User: The target is protein-L-isoaspartate O-methyltransferase domain-containing protein 1 from Entelegynae, possibly a single domain of it.

Target sequence: MGGSVSAGRSNDELIDRLVEAEFIKTPLIQRVFRAVDRGDYYAPNQKQNAYKDIAWRMGNLHLSAPCVYSVVMEALKLRAGLSFLNLGSGSGYLSTMAGLVLGPYGTNHGIELYGEIVDFAYERLDDFLKHSNAVDEYEFCEPTFMVGNCLTLDSSLQYDRVYCGASCPAEYEPYIKNLVKVGGILIMPLNEKVCEYILNIRKYFFKSHWFNRNISHLCSCSVPN

Starting nanobody, numbered sequentially along the chain: QVQLVESGGGLVQPGGSLRLSCAASGFTFSGSHMNWYRQVPGQGLEWVTSISFDGLKNYADSVKGRFTVSRDNPKSTVSLQMNSLKPEDTGVYYCMALYRRGGVKHHWGQGTQVTVSS

A model of the two together, with the target as the first chain:
Amino acid sequence: MGGSVSAGRSNDELIDRLVEAEFIKTPLIQRVFRAVDRGDYYAPNQKQNAYKDIAWRMGNLHLSAPCVYSVVMEALKLRAGLSFLNLGSGSGYLSTMAGLVLGPYGTNHGIELYGEIVDFAYERLDDFLKHSNAVDEYEFCEPTFMVGNCLTLDSSLQYDRVYCGASCPAEYEPYIKNLVKVGGILIMPLNEKVCEYILNIRKYFFKSHWFNRNISHLCSCSVPN
Amino acid sequence: QVQLVESGGGLVQPGGSLRLSCAASGFTFSGSHMNWYRQVPGQGLEWVTSISFDGLKNYADSVKGRFTVSRDNPKSTVSLQMNSLKPEDTGVYYCMALYRRGGVKHHWGQGTQVTVSS
């Protein structure tokens, strides 16, 4: 849902408010948010709400509220060289921010059910690469976006960090957890909460109702909304 | 000129196996994401499987456990091993490359027919 901070008139003003409200806590994460303009990840002519702390969707294109991304980026504990998986990568906004931290020896994968959303994400990535000074200042880990069903991903691959941007029925939770290496971090919504999983230890963060999606938006199987 | 050429299709009995191959040229294959789609009679185009440039694989629910995708970057080929074939797997199988050259590009092969019938 969002709505935890006042709207900004620009990306920098929005980030100022997120820092003031302590959603963004570390200097690196703050710099990353400032380097990737949230407005560039909205559909054309839809940018008027980009700097409000609310979720946005149009068709299959979805962005979570800025405060949710703030909590997620802080909780993921990304660092150079790690492998990262974004289930429901959407516009590529979070994946591009992650890439600025992961660096050239990291792995940065995004899975998206809809081919047109993958195309949109690559267009945003190409624009970012062409116009951003951050790529010159950081050794960037370009995200790889792939059309796919998040529940049929090859489970022999495991990641240091996994984000799932949709609520998941308990029956699928073990599958998503198996994508995480021992000692890794999974961030996902669970029963209206944001959960962090470290070696089977659950931590609950912040307000329920931050997510407007369930797992059915990330996979092709019959899963209740 | 970008080309994708599928091969390996044919007629096979239910429960049988086929191996499809897709030979690529005219772009940097090692940086591309490769996909298999199929056109099943009476249905639209259906995604089957993908393999990223760095080897991440994903499968449609209907084929997981039976199909295996692989790539051979030195030979610029992607392969699809199809086991335990069913009549509903019948269709034209297309290889599709997603790559970036001044923007996002999709290139499709011409397809190869797979028929699963007694």

Advisor: All structures and binding verdicts here come from computation, not measurement.

User: The first mutant carries S50→T in the binder's CDR2, where the serine rests against the target's M146. How does the swap change predicted affinity?

Advisor: It probably lowers it sharply. No reliable bound structure emerges. Threonine keeps the hydroxyl but adds a methyl branch, which may not fit so close to the methionine. The starting design remains the incumbent, the best so far.

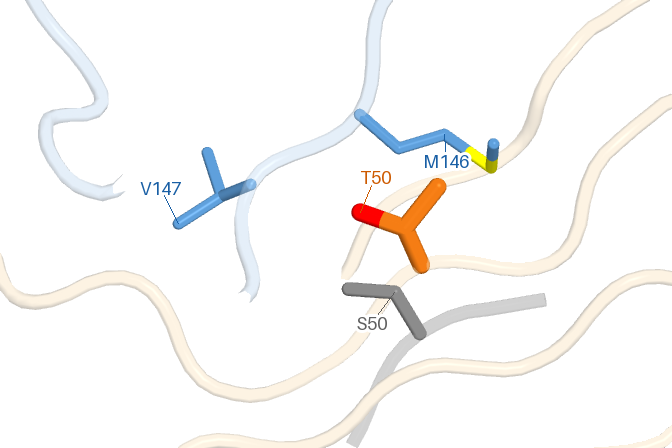
S50→T beside the target's M146 and V147, with the old side chain gray, the new one orange and target residues blue. Throughout, dashed lines are the polar contacts of just the one model drawn; the text follows the consensus of the predictions, so the two can differ.

User: H106 in CDR3 hydrogen-bonds to the target's D119. Does H106→E represent an improvement?

Advisor: No, it is a large predicted regression, and the complex cannot be modelled with confidence. Glutamate would replace a hydrogen-bond donor with a negative charge facing an aspartate, so repulsion is a likely cause.

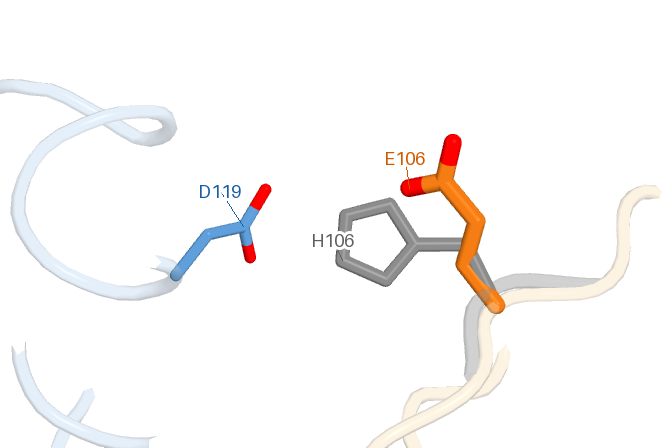
H106→E, laid onto the earlier design's pose, with the target's D119.

User: The backbone of Y59 in CDR2 hydrogen-bonds to the target's T152. After Y59→P, does the binder hold on more or less avidly?

Advisor: Less avidly, the prediction suggests, and its placement becomes uncertain. Proline has no amide hydrogen and restricts the backbone, which could spoil that main-chain contact.

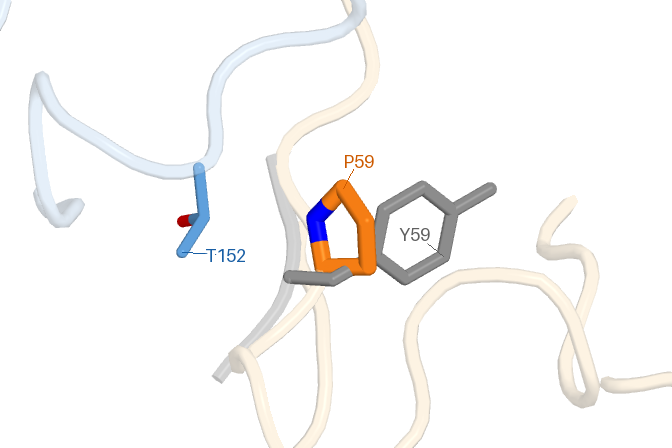
Y59→P with the target's T152.

User: G103 in CDR3 only grazes the target's D126. Say whether G103→L hurts or helps.

Advisor: It hurts predicted binding badly, leaving no trustworthy pose. The loop may need glycine's flexibility, or there may be little room for a side chain beside the aspartate.

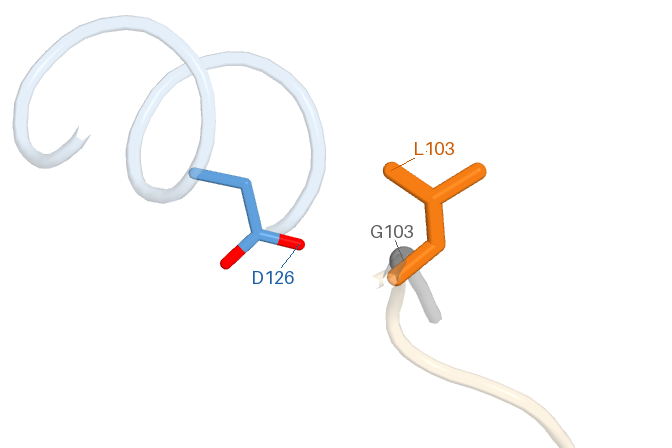
G103→L, laid onto the earlier design's pose, with the target's D126.

User: F53 in CDR2 lies against the target's T144. Does F53→H help or hurt?

Advisor: It helps greatly in the prediction, and this mutant becomes the incumbent. Histidine lies against the same threonine, so the contacts alone don't explain the gain. A smaller, polar ring may better suit a neighbor bearing a hydroxyl.

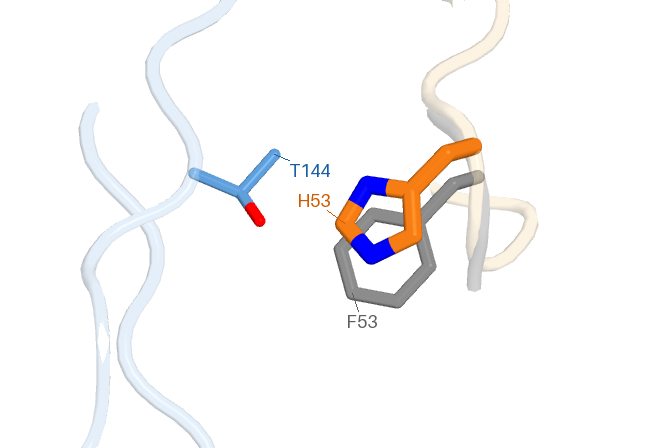
F53→H with the target's T144.

User: D54 in CDR2 hydrogen-bonds to the target's H109. To decide what to keep, should we expect D54→F to bind worse than the incumbent?

Advisor: Yes, it is expected to bind far worse, and no dependable complex is found. Phenylalanine cannot replace the hydrogen bond, and its bulky ring probably suits this polar spot poorly.

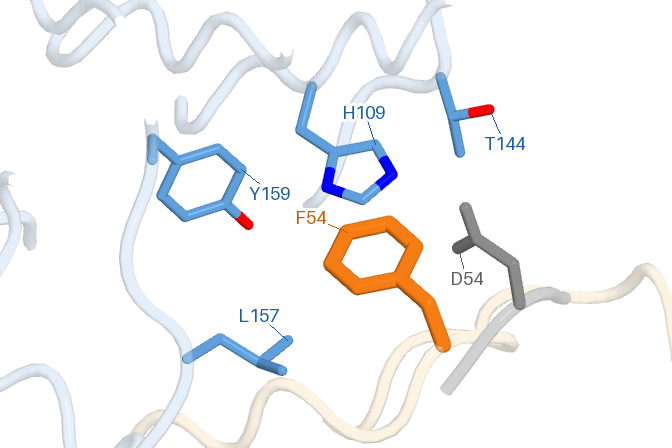
D54→F with the target's H109, T144, L157 and Y159.

User: L98 in CDR3 packs against the target's Y122. How does L98→W change affinity?

Advisor: Predicted affinity falls steeply. Tryptophan reaches the target's V118, D119, Y122 and V147 and hydrogen-bonds to D119, but the binder's R100 loses its packing against Y122. The large ring probably disturbs the surrounding fit, outweighing its added contacts.

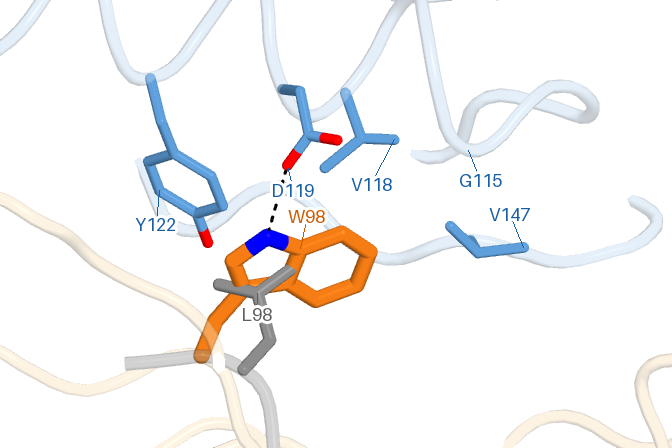
L98→W with the target's G115, V118, D119, Y122 and V147.

User: L56 in CDR2 touches the target's H109 and M146. Is the L56→V mutant an improvement?

Advisor: No, it is a computed regression. Valine touches the target's M146 and L157 but misses H109, and the binder's S50 slips off M146. Leucine's longer reach seems to fill this largely hydrophobic patch better.

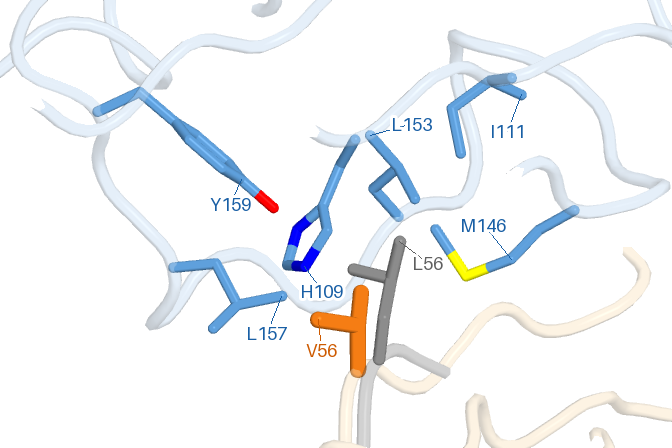
L56→V with the target's H109, I111, M146, L153, L157 and Y159.

User: In CDR2, D54 bonds to the target's H109, while N58 packs against the target's G148 and L153 and hydrogen-bonds to T152 and the N149 backbone. After D54→N/N58→A, is binding more or less avid?

Advisor: Apparently neither; predicted binding looks about unchanged, so the incumbent stays. N54 hydrogen-bonds to the target's T144 instead, and A58 sits against M146 and T152. The binder's framework residue K64 gains a bond to the target's L151 backbone. Both swaps could be neutral, or their effects could cancel.

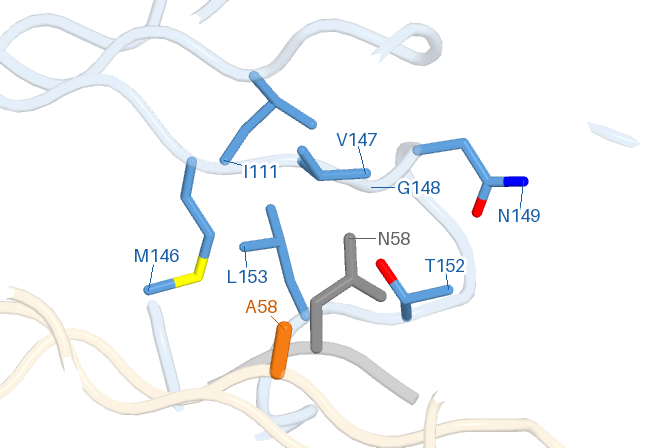
N58→A with the target's I111, M146, V147, G148, N149, T152 and L153.

User: Take D54→N alone, again changing the partner of the target's H109. Does it hurt or help?

Advisor: It hurts heavily in the prediction, with no convincing bound arrangement. Asparagine is nearly aspartate's size, so the lost charge probably matters. Since the double mutant holds level, N58→A appears to compensate in that setting.

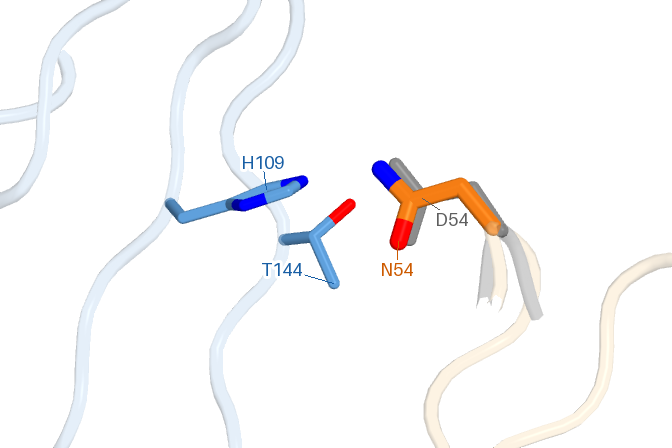
D54→N, laid onto the earlier design's pose, with the target's H109 and T144.

User: S32 in CDR1 has no lasting contact with the target, and N58 meets the target's G148, N149, T152 and L153. Does S32→A/N58→A help or hurt?

Advisor: It helps predicted binding, and both swaps join H53 in the new incumbent. A32 makes no lasting contact either, while A58 packs against the target's M146 and T152. The binder's W47 now touches T152, and its Y59 pairs backbone to backbone with that threonine. Its K64 gives up packing on T152 and gains a bond to the target's L151 backbone. A smaller residue at 58 may let the surfaces settle together, though neither swap is tested alone to assign the credit.

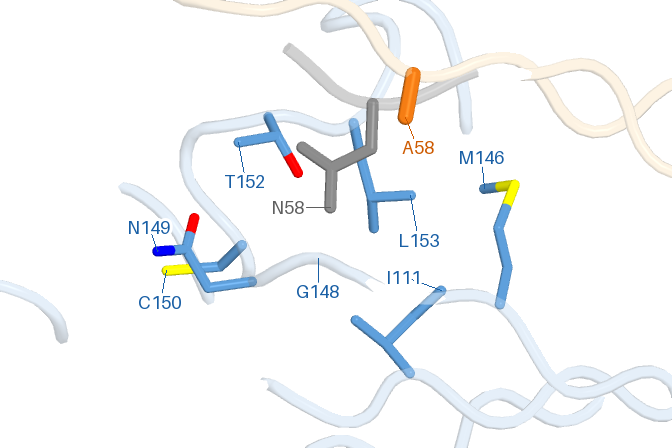
N58→A with the target's I111, M146, G148, N149, C150, T152 and L153.

User: S52 in CDR2 brushes the target's T144 and M146. Should S52→A bind worse than the incumbent?

Advisor: No, it is predicted to bind about the same, and the swap is not kept. Alanine brushes the same residues, although the binder's H53 stops packing against the target's T144, and its L56 against L153. The serine hydroxyl seems dispensable.

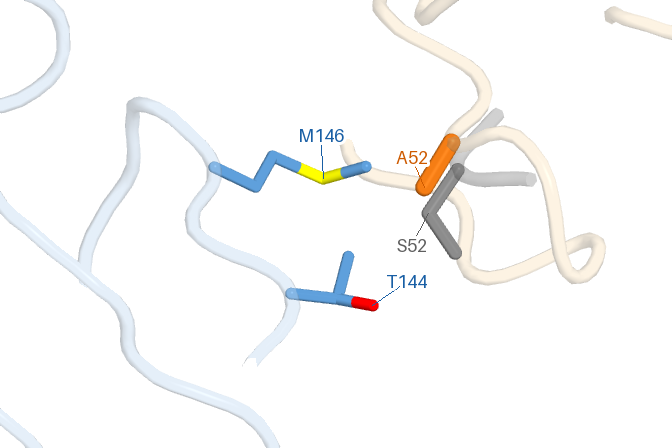
S52→A with the target's T144 and M146.

User: How does D54→E, at the residue bonded to the target's H109, change affinity?

Advisor: It probably lowers it, according to the prediction. Glutamate packs against H109 and hydrogen-bonds to both it and the target's T144. However, the binder's H53 loses its packing against T144, and its A58 against M146. The charge is preserved, but the extra length may nudge CDR2 out of place.

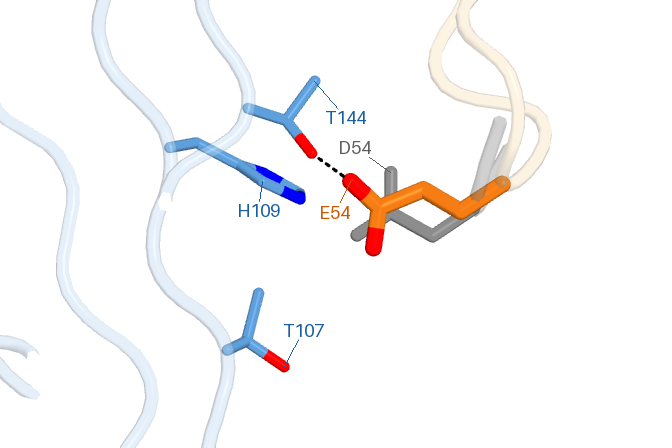
D54→E with the target's T107, H109 and T144.

User: Neither G31 in CDR1 nor Y99 in CDR3 touches the target consistently. Does G31→K/Y99→D improve binding?

Advisor: No; modelled binding is neither better nor worse, and the incumbent stands. The new residues make no consistent contact either, which may be why their charges are tolerated. The binder's A58 and R100 stop packing against the target's M146 and D126, respectively, at no evident cost.

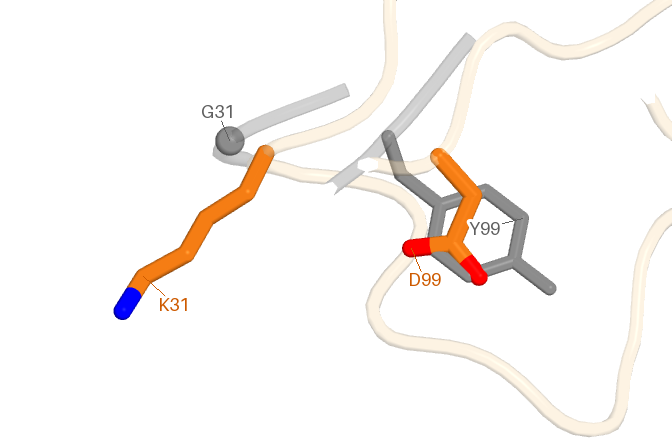
G31→K/Y99→D, with no target residue close enough to draw.

User: With only G31→K, at that same non-contacting CDR1 position, is binding more or less avid?

Advisor: Neither, it seems; the prediction stays about level and the swap is dropped. Lysine finds no steady partner, and the binder's A58 again loses touch with the target's M146. This suggests that Y99→D has little effect in the double mutant too.

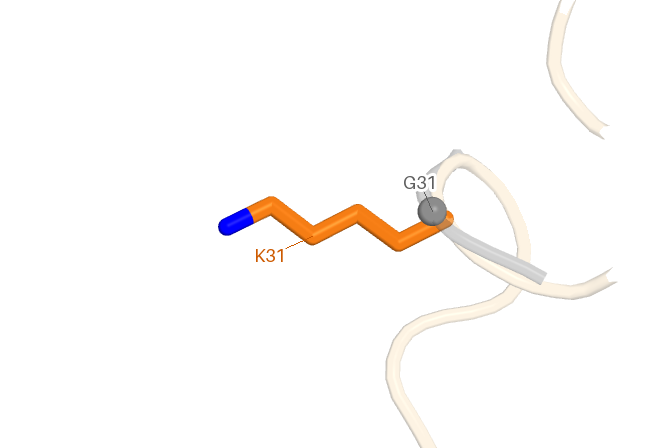
G31→K, with no target residue near enough to show.

User: S52 lightly touches the target's T144 and M146, and G103 lightly touches its D126. Say whether S52→G/G103→D hurts or helps.

Advisor: It hurts predicted binding severely. G52 keeps the light contacts, while D103 puts a negative charge near the target's D126. The binder's S50 and A58 come off the target's M146, and its R100 no longer packs against D126. Repulsion is plausible, as is a need for glycine at 103, given the leucine result. Glycine at 52 could also loosen CDR2, so the blame cannot be divided.

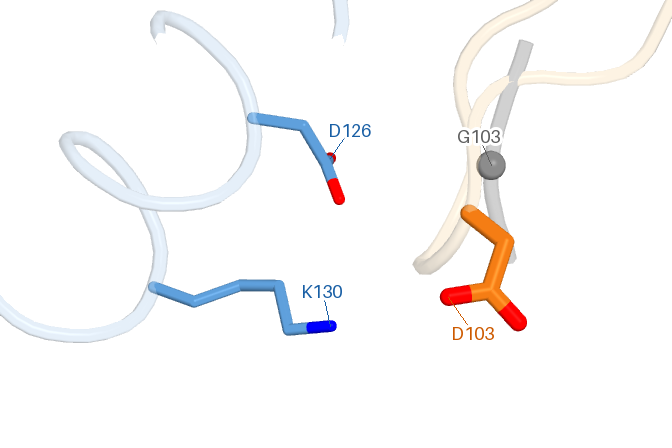
G103→D with the target's D126 and K130.

User: Does L98→F, at the CDR3 leucine against the target's Y122, help or hurt?

Advisor: It hurts computed binding. Phenylalanine still meets Y122, but the binder's V104 loses the target's E123, and its A58 loses M146. As with tryptophan, an aromatic ring is probably too bulky here.

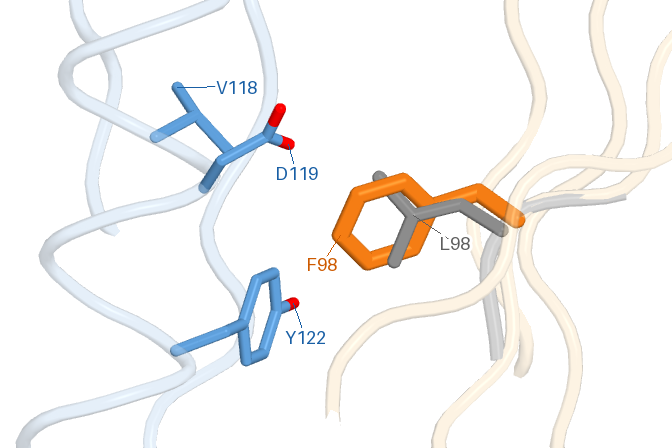
L98→F with the target's V118, D119 and Y122.

User: Which design comes out best, and what does this target want from a binder?

Advisor: The best carries S32→A/F53→H/N58→A. It has a confidently modelled interface and is predicted to bind far better than the starting design.

Final sequence: QVQLVESGGGLVQPGGSLRLSCAASGFTFSGAHMNWYRQVPGQGLEWVTSISHDGLKAYADSVKGRFTVSRDNPKSTVSLQMNSLKPEDTGVYYCMALYRRGGVKHHWGQGTQVTVSS

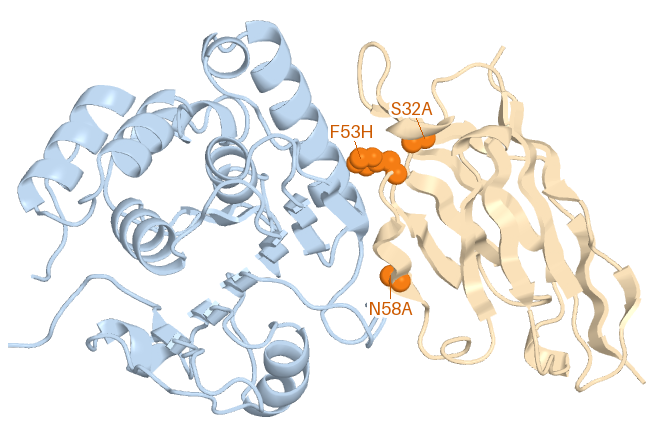
The whole final complex, with the target pale blue, the binder pale orange and side chains that differ from the start as orange spheres.

Along the target's strands and adjoining loop, the predictions favor a closely fitted CDR2. That means serine at 50 and leucine at 56 against the target's M146, histidine at 53 packing and hydrogen-bonding with T144, and a short, acidic aspartate at 54 facing H109. Alanine at 58 appears suitable, though it is only tested alongside other swaps. The binder's K57 and Y59 pair through their backbones with the target's D154 and T152, supported by framework residues W47 and K64.

On the target's helix, the predictions favor leucine at binder position 98 against Y122, a hydrogen-bonding histidine at 106 facing D119, and glycine at 103. The binder's H33, R100 and V104 also surround Y122, and R100 forms salt bridges to the target's D126 and E142, but these residues are never varied.

The predictions argue against branching at binder position 50, shortening at 56, proline at 59, aromatic rings at 54 or 98, and acidic groups near the target's D119 or D126. Positions 31 and 99 look tolerant, as does alanine at 52. Overall, they favor compact side chains that preserve their neighbors' fit over larger ones that simply touch more of the target.